Nanobody mutations at the surface of a Paramecium ubiquitin-like domain

A tyrosine on a β-strand, offering both an aromatic ring and a hydrogen-bonding hydroxyl, marks the site considered here on a ubiquitin-like domain-containing protein from Paramecium. The binder is a nanobody of 121 residues. All structures and binding effects described below are computed predictions, not measurements.

Target sequence: MNQRFKCCTNESIQDRFTIIVENHENDRDYIEVTLNEKIFDVKKRIFNQQINPAKSQLYFKRTKLQNDQTIKDCQLKQDSMVYIIYGDNISE

Starting nanobody: QVQLQESGGGLVQAGGSLRLSCAASGTLDDVIYEGWYRQAPGKEREFVAAIFLPDPTLYADSVKGRFTISRDNAKNTVYLQMNSLKPEDTAVYYCAVRQPEGDDDHFEKYWGQGTQVTVSS

Predicted starting complex, target first:
Amino acid sequence: MNQRFKCCTNESIQDRFTIIVENHENDRDYIEVTLNEKIFDVKKRIFNQQINPAKSQLYFKRTKLQNDQTIKDCQLKQDSMVYIIYGDNISE
Amino acid sequence: QVQLQESGGGLVQAGGSLRLSCAASGTLDDVIYEGWYRQAPGKEREFVAAIFLPDPTLYADSVKGRFTISRDNAKNTVYLQMNSLKPEDTAVYYCAVRQPEGDDDHFEKYWGQGTQVTVSS
Repeated sequence: MNQRFKCCTNESIQDRFTIIVENHENDRDYIEVTLNEKIFDVKKRIFNQQINPAKSQLYFKRTKLQNDQTIKDCQLKQDSMVYIIYGDNISE
Repeated sequence: QVQLQESGGGLVQAGGSLRLSCAASGTLDDVIYEGWYRQAPGKEREFVAAIFLPDPTLYADSVKGRFTISRDNAKNTVYLQMNSLKPEDTAVYYCAVRQPEGDDDHFEKYWGQGTQVTVSS
């Protein structure tokens, strides 16, 4: 079954943009996001899915982004720089 | 512009302790994190510890349990308390801060000039 034709809306197309995610080693990843997407789901894709979302935190303008917020709630836009920390002793 | 000055390095016997300081001057209003990095001769610079405002600290595995990062906001100074020092900790230690570049959502990293830590066996 091809589900591609069920959900082509202008909102979905217009909502897409790229954010920049940087870690403490200056590695950058460029992540395509949508406005209604949850932060937790974005975390799953960072650095080729190598980051455990439950052991990572995202920051934008000194504010920790919460897993249940959407991209829109966080006021992210094209080329917004988001900082990630992660590790065994980091909590979501 | 931010200027960083490290201090507190020196020569210490294995098992000993040192406390590094990183005094920051200039415009610090939007600092995202402050951290310590180190570079031994012939090696790449490596991450040691970082402190985010207001929260978490992050440590390299090699220093966990021995090093503690902290910040005095009134003095714009970050400290690295280094206990149980080993010869492998010998390096030049650099302070770094990350803050936005201009009005965009981009960041810039600033580095100090470094302070030498030498741990003798």

Numbering runs sequentially along each chain, without an antibody scheme. The target's tyrosine is Tyr83, accompanied on the strands by Tyr59, Met81, Ile85 and the polar Glu22 and Asn26, while its loops supply His24, Lys61 and Arg62.

In the starting model, all three of the binder's complementarity-determining regions (CDRs) meet this surface. Tyr33 of CDR1 hydrogen-bonds to target Tyr83, and Phe52 of CDR2 lies against target Tyr59, Tyr83 and Ile85. In CDR3, Arg98 and Asp105 form salt bridges with target Glu22 and Lys61, respectively. This design is the first running best, and each trial mutates the running best of the moment.

(1) The predicted effect of D30N, L53N and F107L is target engagement comparable to the running best. Beforehand, binder Asp30 and Leu53 only graze target Arg62, while Phe107 in CDR3 rests on target Met81. The variant cannot be placed reliably, so its contacts offer no explanation. The starting design stays.

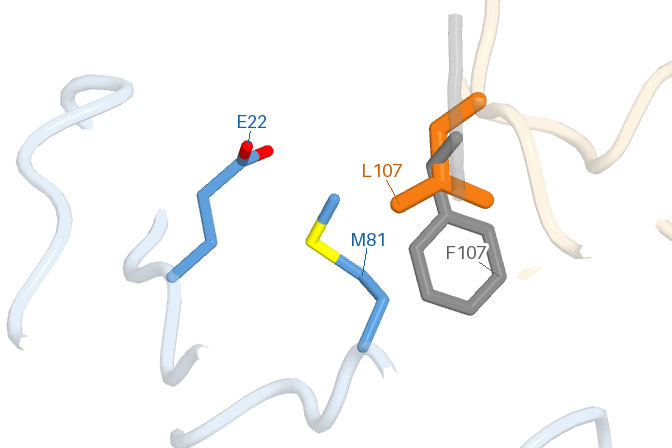
F107L beside target Glu22 and Met81, with the old side chain in gray, the new one in orange and target residues in blue. Dashes in these pictures mark polar contacts in a single prediction; the text follows the consensus of the predictions, so the two can differ.

(2) With V31I, I32L and L53N, predicted affinity is maintained. Binder residues 31 and 53 still just brush target Arg62, while residue 32 moves from target Lys61 to Tyr83. That hydrophobic contact may be offset as binder Tyr33 and Phe52 stop packing against the same ring and Asp105 loses its salt bridge. The mutations are not kept.

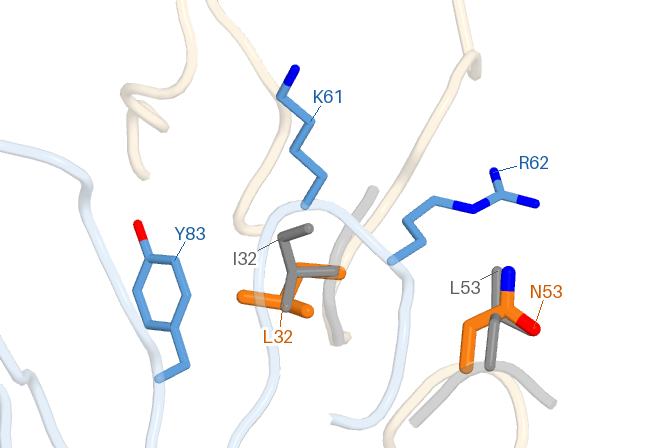
I32L and L53N with target Lys61, Arg62 and Tyr83.

(3) The expected effect of I32L, P56K and R98K on affinity is beneficial. Binder Leu32 again trades target Lys61 for Tyr83, and the long Lys56 in CDR2 reaches target Ile90 as well as Ile85. Binder Lys98 keeps the salt bridge to target Glu22 without the arginine's close approach to the positive target Arg28. Less repulsion and wider packing plausibly outweigh the loss of the binder's Asp105 salt bridge. All three mutations are carried forward.

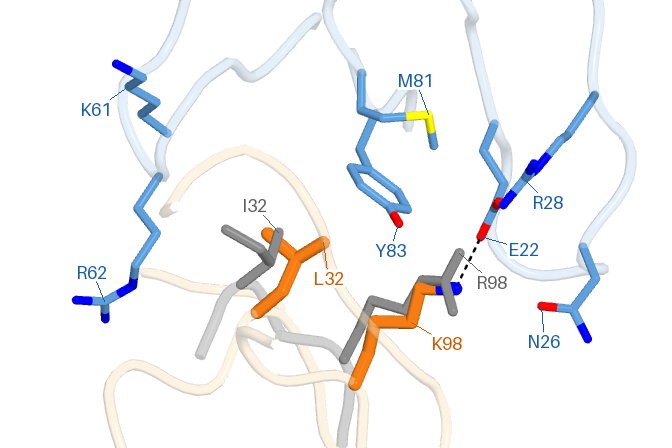
R98K and I32L among target Glu22, Arg28, Lys61 and Tyr83.

(4) When D30N, L53N and K56V are applied, binding is predicted to persist largely unchanged. The binder's neutral Asn30 replaces a salt bridge to target Arg62 with a hydrogen bond, and Val56 retains target Ile85 and Ile90. Binder Asn53 gives up leucine's packing against target Tyr59 and Arg62, and Phe52 leaves both target tyrosines. The contacts do not show why this costs so little. The running best stands.

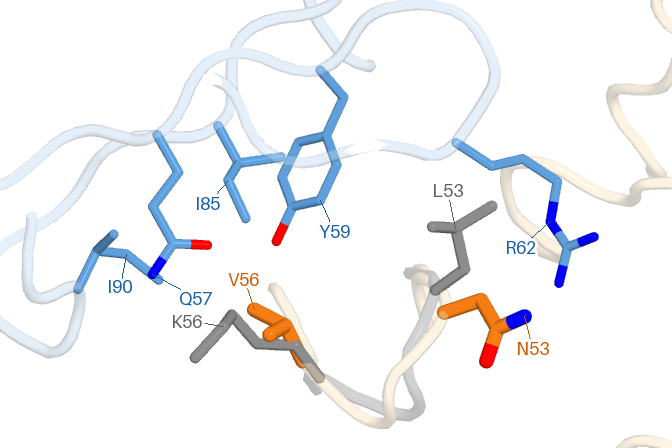
K56V and L53N with target Tyr59, Arg62, Ile85 and Ile90.

(5) The binder is changed by L32Y, F52V and L53F, with no net effect on computed binding. Its larger Tyr32 spans target Lys61, Arg62 and Tyr83, but Val52 and Phe53 both lose target Tyr59. Gains in CDR1 may balance losses in CDR2, and nothing is adopted.

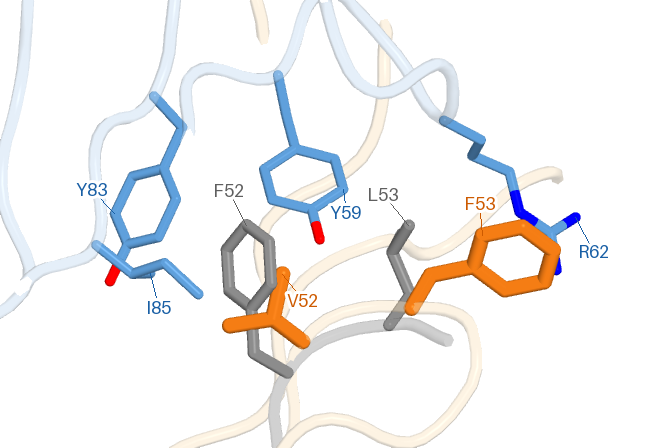
F52V and L53F with target Tyr59, Arg62, Tyr83 and Ile85.

(6) Y33A and K56P reduce predicted engagement relative to the running best. In that design, binder Tyr33 only skims target His24 and Asn26, while Lys56 lies along target Ile85 and Ile90. Both replacements shorten a side chain, but without a dependable model of the complex the cause remains open. The pair is set aside.

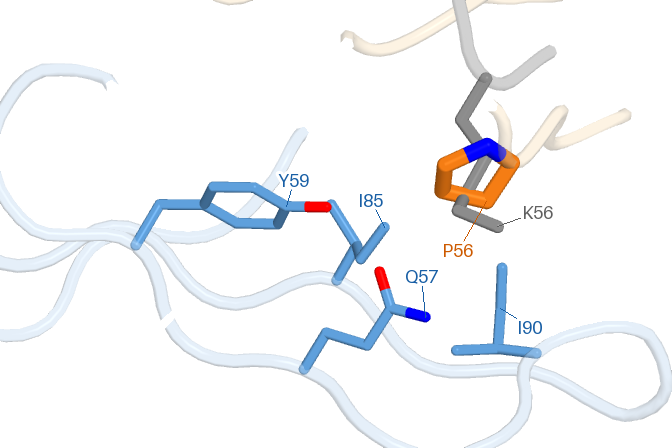
K56P near target Gln57, Tyr59, Ile85 and Ile90.

(7) After L32F, Y33E and F52L, predicted affinity worsens. Binder Leu32 and Phe52 both normally press against target Tyr83, so the mutations reshape the packing around that ring and add a charge next to residue 32. Either change could be costly, but the variant's position is too uncertain to tell, and it is discarded.

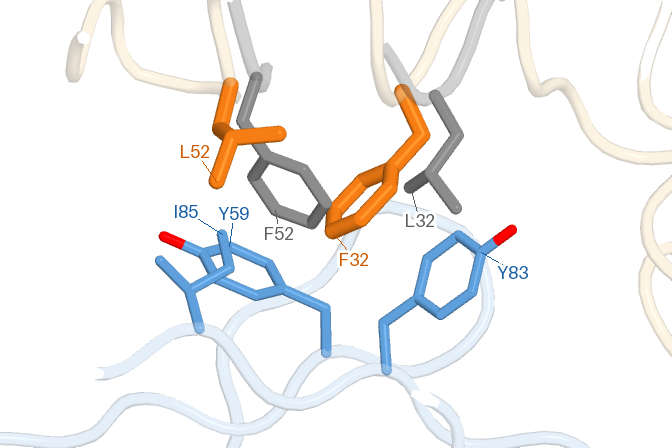
F52L and L32F with target Tyr59, Tyr83 and Ile85.

(8) The computed effect of F52N, L53F and D104L on affinity is detrimental. A small polar amide replaces the binder ring that covers target Tyr59, Tyr83 and Ile85, probably a poor match for that largely nonpolar patch. However, binder Leu53, against target Tyr59 and Arg62, and Asp104, against target Lys61, change too, and no reliable geometry emerges. The running best is retained.

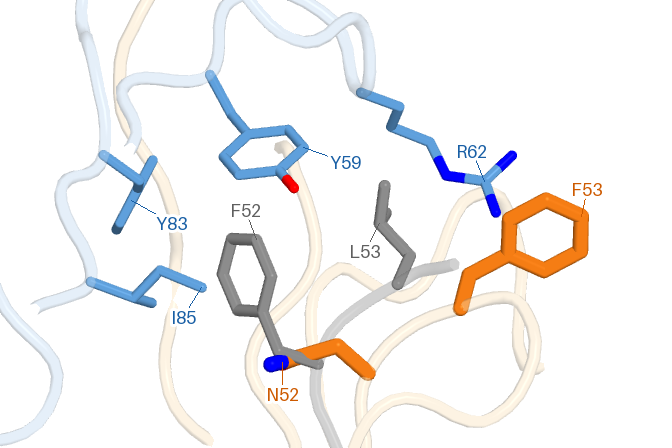
F52N and L53F, laid onto the earlier design's pose, with target Tyr59, Arg62, Tyr83 and Ile85.

(9) When F52V, L58V and E108R are introduced, binding is expected to weaken. Binder Val52 keeps phenylalanine's partners, and residue 108 in CDR3 has no stable contact in either form. Binder Val58, shorter than leucine, holds target Ile85 but no longer reaches His24. Reduced hydrophobic coverage by CDR2 may be responsible, despite new hydrogen bonds from CDR3. None of the mutations is kept.

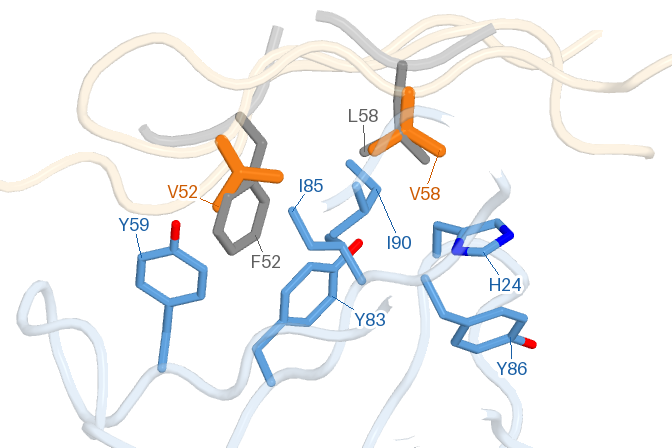
F52V and L58V with target His24, Tyr59, Tyr83 and Ile85.

(10) The binder receives F52I and H106R, and the predicted result is impaired binding. Its Ile52 retains target Ile85 but loses both tyrosines. In CDR3, Arg106 replaces a histidine with no lasting contact and brings positive charge close to target Arg28. Lost packing and repulsion are both plausible causes, and the variant is dropped.

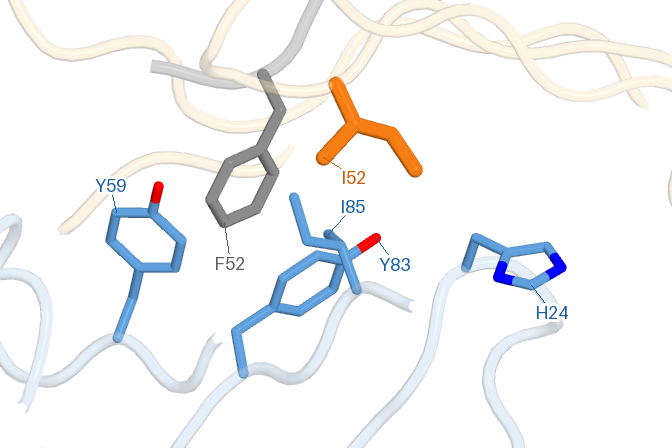
F52I with target His24, Tyr59, Tyr83 and Ile85.

(11) Y33A, D55E and H106R improve modelled engagement relative to the running best. Neither Ala33 nor Glu55 of the binder contacts the target steadily, and Arg106 this time lies against target Met81. Binder Phe107 also settles on that methionine, Asp105 forms a backbone-to-backbone hydrogen bond with it, and Lys98 bonds to target Asn26. A better-seated CDR3 may outweigh the loss of a salt bridge to target Arg62 and of packing against target Ile90. Since Y33A and H106R each appear in an earlier unfavorable set, context seems to matter. All three mutations enter the running best.

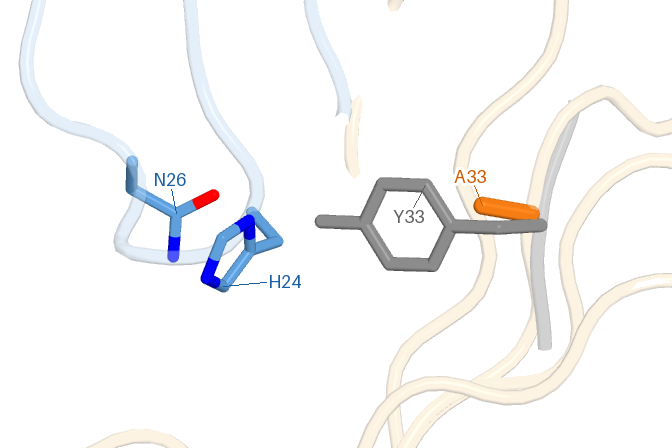
Y33A near target His24 and Asn26.

(12) With L53R, L58E and F107M, predicted affinity worsens sharply. Arginine replaces a binder leucine lying against the positive target Arg62, and glutamate replaces one resting on target His24, Ile85 and Ile90. The binder also loses its ring over target Glu22, Met81 and Tyr83. Repulsion and burial of a charge are reasonable suspects, though no trustworthy structure supports them. The set is rejected.

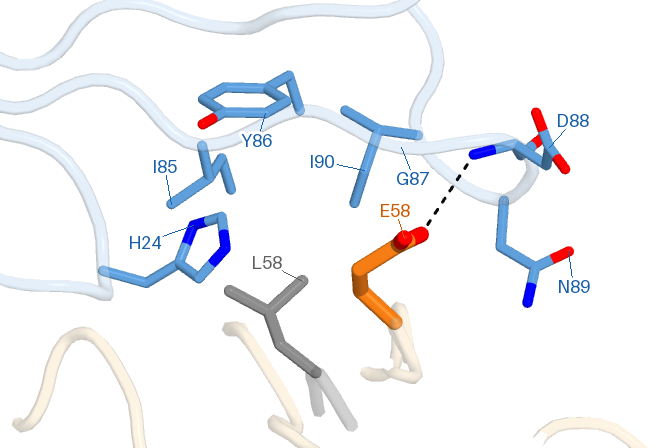
L58E with target His24, Ile85, Asp88 and Ile90.

(13) For D30T, L53I and F107M, the expected effect on affinity is detrimental. Binder Thr30 makes a backbone hydrogen bond to target Arg62, but Ile53 scarcely reaches that residue. The binder's Met107 keeps only target Met81, losing Glu22 and Tyr83, while Asp105 and Arg106 release their hold on that same methionine. This suggests that the phenyl ring helps seat CDR3, although its role is not isolated. The running best is unchanged.

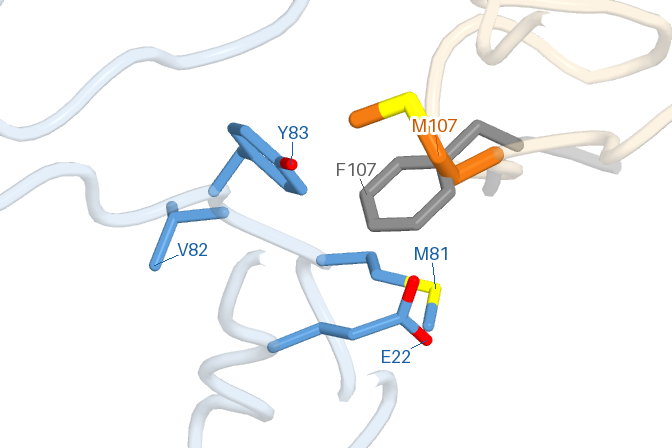
F107M with target Glu22, Met81, Val82 and Tyr83.

(14) When V31I, P100I and K109T are applied, binding is predicted to strengthen. In CDR3, Ile100 leans on target Lys61, where proline had no persistent contact. Binder Thr109 gives up a salt bridge to target Glu22 and a hydrogen bond to Asn26, but also removes a positive charge near target Arg28. In CDR1, residue 31 loses its backbone bond to target Arg62 as Asp30 regains the salt bridge. Added packing and reduced repulsion may repay the lost polar contacts, and all three mutations are kept.

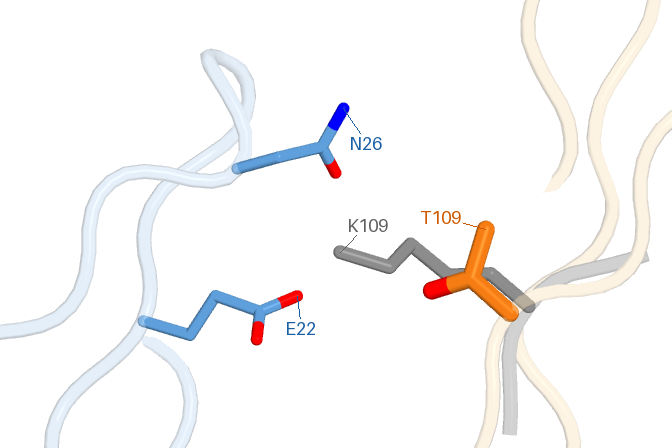
K109T beside target Glu22 and Asn26.

(15) The binder is changed by D30N, K56P and L58V, and computed binding is impaired. Its Asn30 cannot form the salt bridge to target Arg62, Val58 loses target His24 and Ile90, and Phe52 slips off target Tyr59. Binder Pro56 preserves the contact with target Ile85. The result echoes trial 9, suggesting that valine is too short at position 58. The set is not adopted.

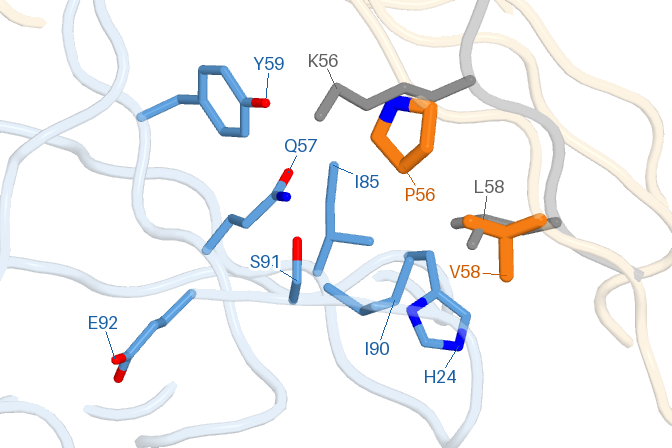
K56P and L58V with target His24, Ile85 and Ile90.

(16) D30F, D105S and F107Y reduce predicted engagement relative to the running best. Binder Ser105 forfeits aspartate's salt bridges to target Lys61 and Lys77, its packing against Phe60 and its backbone bond with Met81. Binder Tyr107 bonds to the backbone of target Lys61 but leaves Glu22, Val82 and Tyr83, and binder Phe30 touches target Arg62 without pairing its charge. Removing two acids from a basic surface probably contributes to the decline. The running best remains.

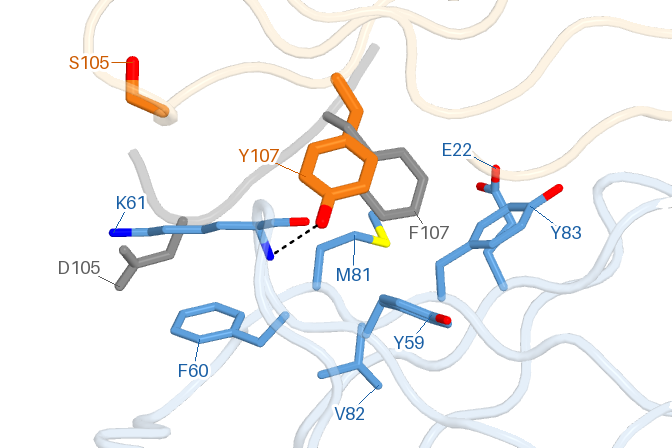
F107Y and D105S with target Phe60, Lys61, Met81 and Tyr83.

(17) With F52M and K56P, predicted affinity improves. The binder's flexible Met52 keeps target Tyr59, Tyr83 and Ile85, while Pro56 adds target Gln57 and Ile90 to its contact with Ile85. Binder Ala33 now reaches target Tyr83. Because K56P also appears in two unfavorable sets, the gain may depend on how proline and its neighbors fit together. Both mutations are carried forward, restoring the starting residue at position 56.

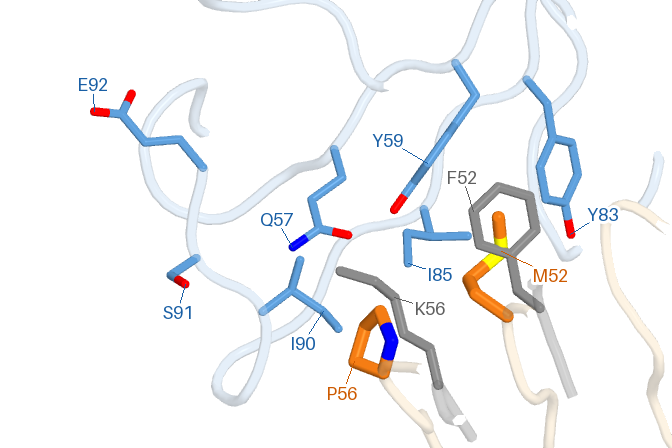
K56P and F52M with target Gln57, Tyr59, Tyr83, Ile85 and Ile90.

(18) From D30N and M52I, little effect on affinity is expected. Binder Ile52 keeps all of methionine's partners, including the tyrosines that isoleucine misses in trial 10. Binder Asn30 loses the salt bridge to target Arg62 and Pro56 loses target Ile90, while Asp105 gains target Ser80. The salt bridge appears dispensable in this setting, but the variant does not displace the running best.

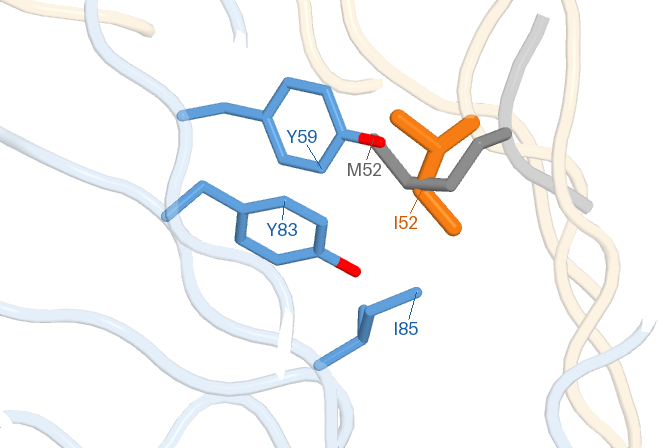
M52I with target Tyr59, Tyr83 and Ile85.

The best design overall is that of trial 17, which is predicted to bind far better than the start and has a confidently modelled interface. It carries V31I, I32L, Y33A, F52M, D55E, R98K, P100I, H106R and K109T.

Final nanobody: QVQLQESGGGLVQAGGSLRLSCAASGTLDDILAEGWYRQAPGKEREFVAAIMLPEPTLYADSVKGRFTISRDNAKNTVYLQMNSLKPEDTAVYYCAVKQIEGDDDRFETYWGQGTQVTVSS

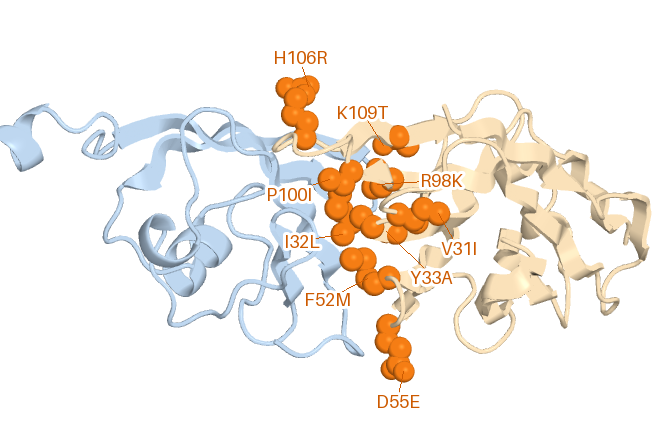
The whole final complex, with the target in pale blue, the binder in pale orange and side chains that differ from the start as orange spheres.

Every trial combines mutations, so preferences at single positions are inferences. The predictions favor hydrophobic cover over target Tyr59, Tyr83 and Ile85, supplied by binder Leu32, Ala33, Met52 and Pro56. Position 52 accommodates methionine or phenylalanine, whereas valine and isoleucine give mixed results. Leucine at binder position 58 spans target His24 and Ile85, and every set that shortens or charges it fares worse. The framework's Tyr37 and Phe47 also hold target His24, but are untested.

In CDR3, the predictions favor aspartate at 105 between target Lys61 and Lys77, phenylalanine at 107 across the target strand from Met81 to Tyr83, isoleucine at 100 against target Lys61, and lysine at 98 paired with target Glu22. Opposite target Arg62, binder position 30 suits aspartate and often tolerates asparagine. The predictions disfavor positive charge close to target Arg28 or Arg62, polar or charged replacements at binder positions 52 and 58, and changes that loosen CDR3 from target Met81.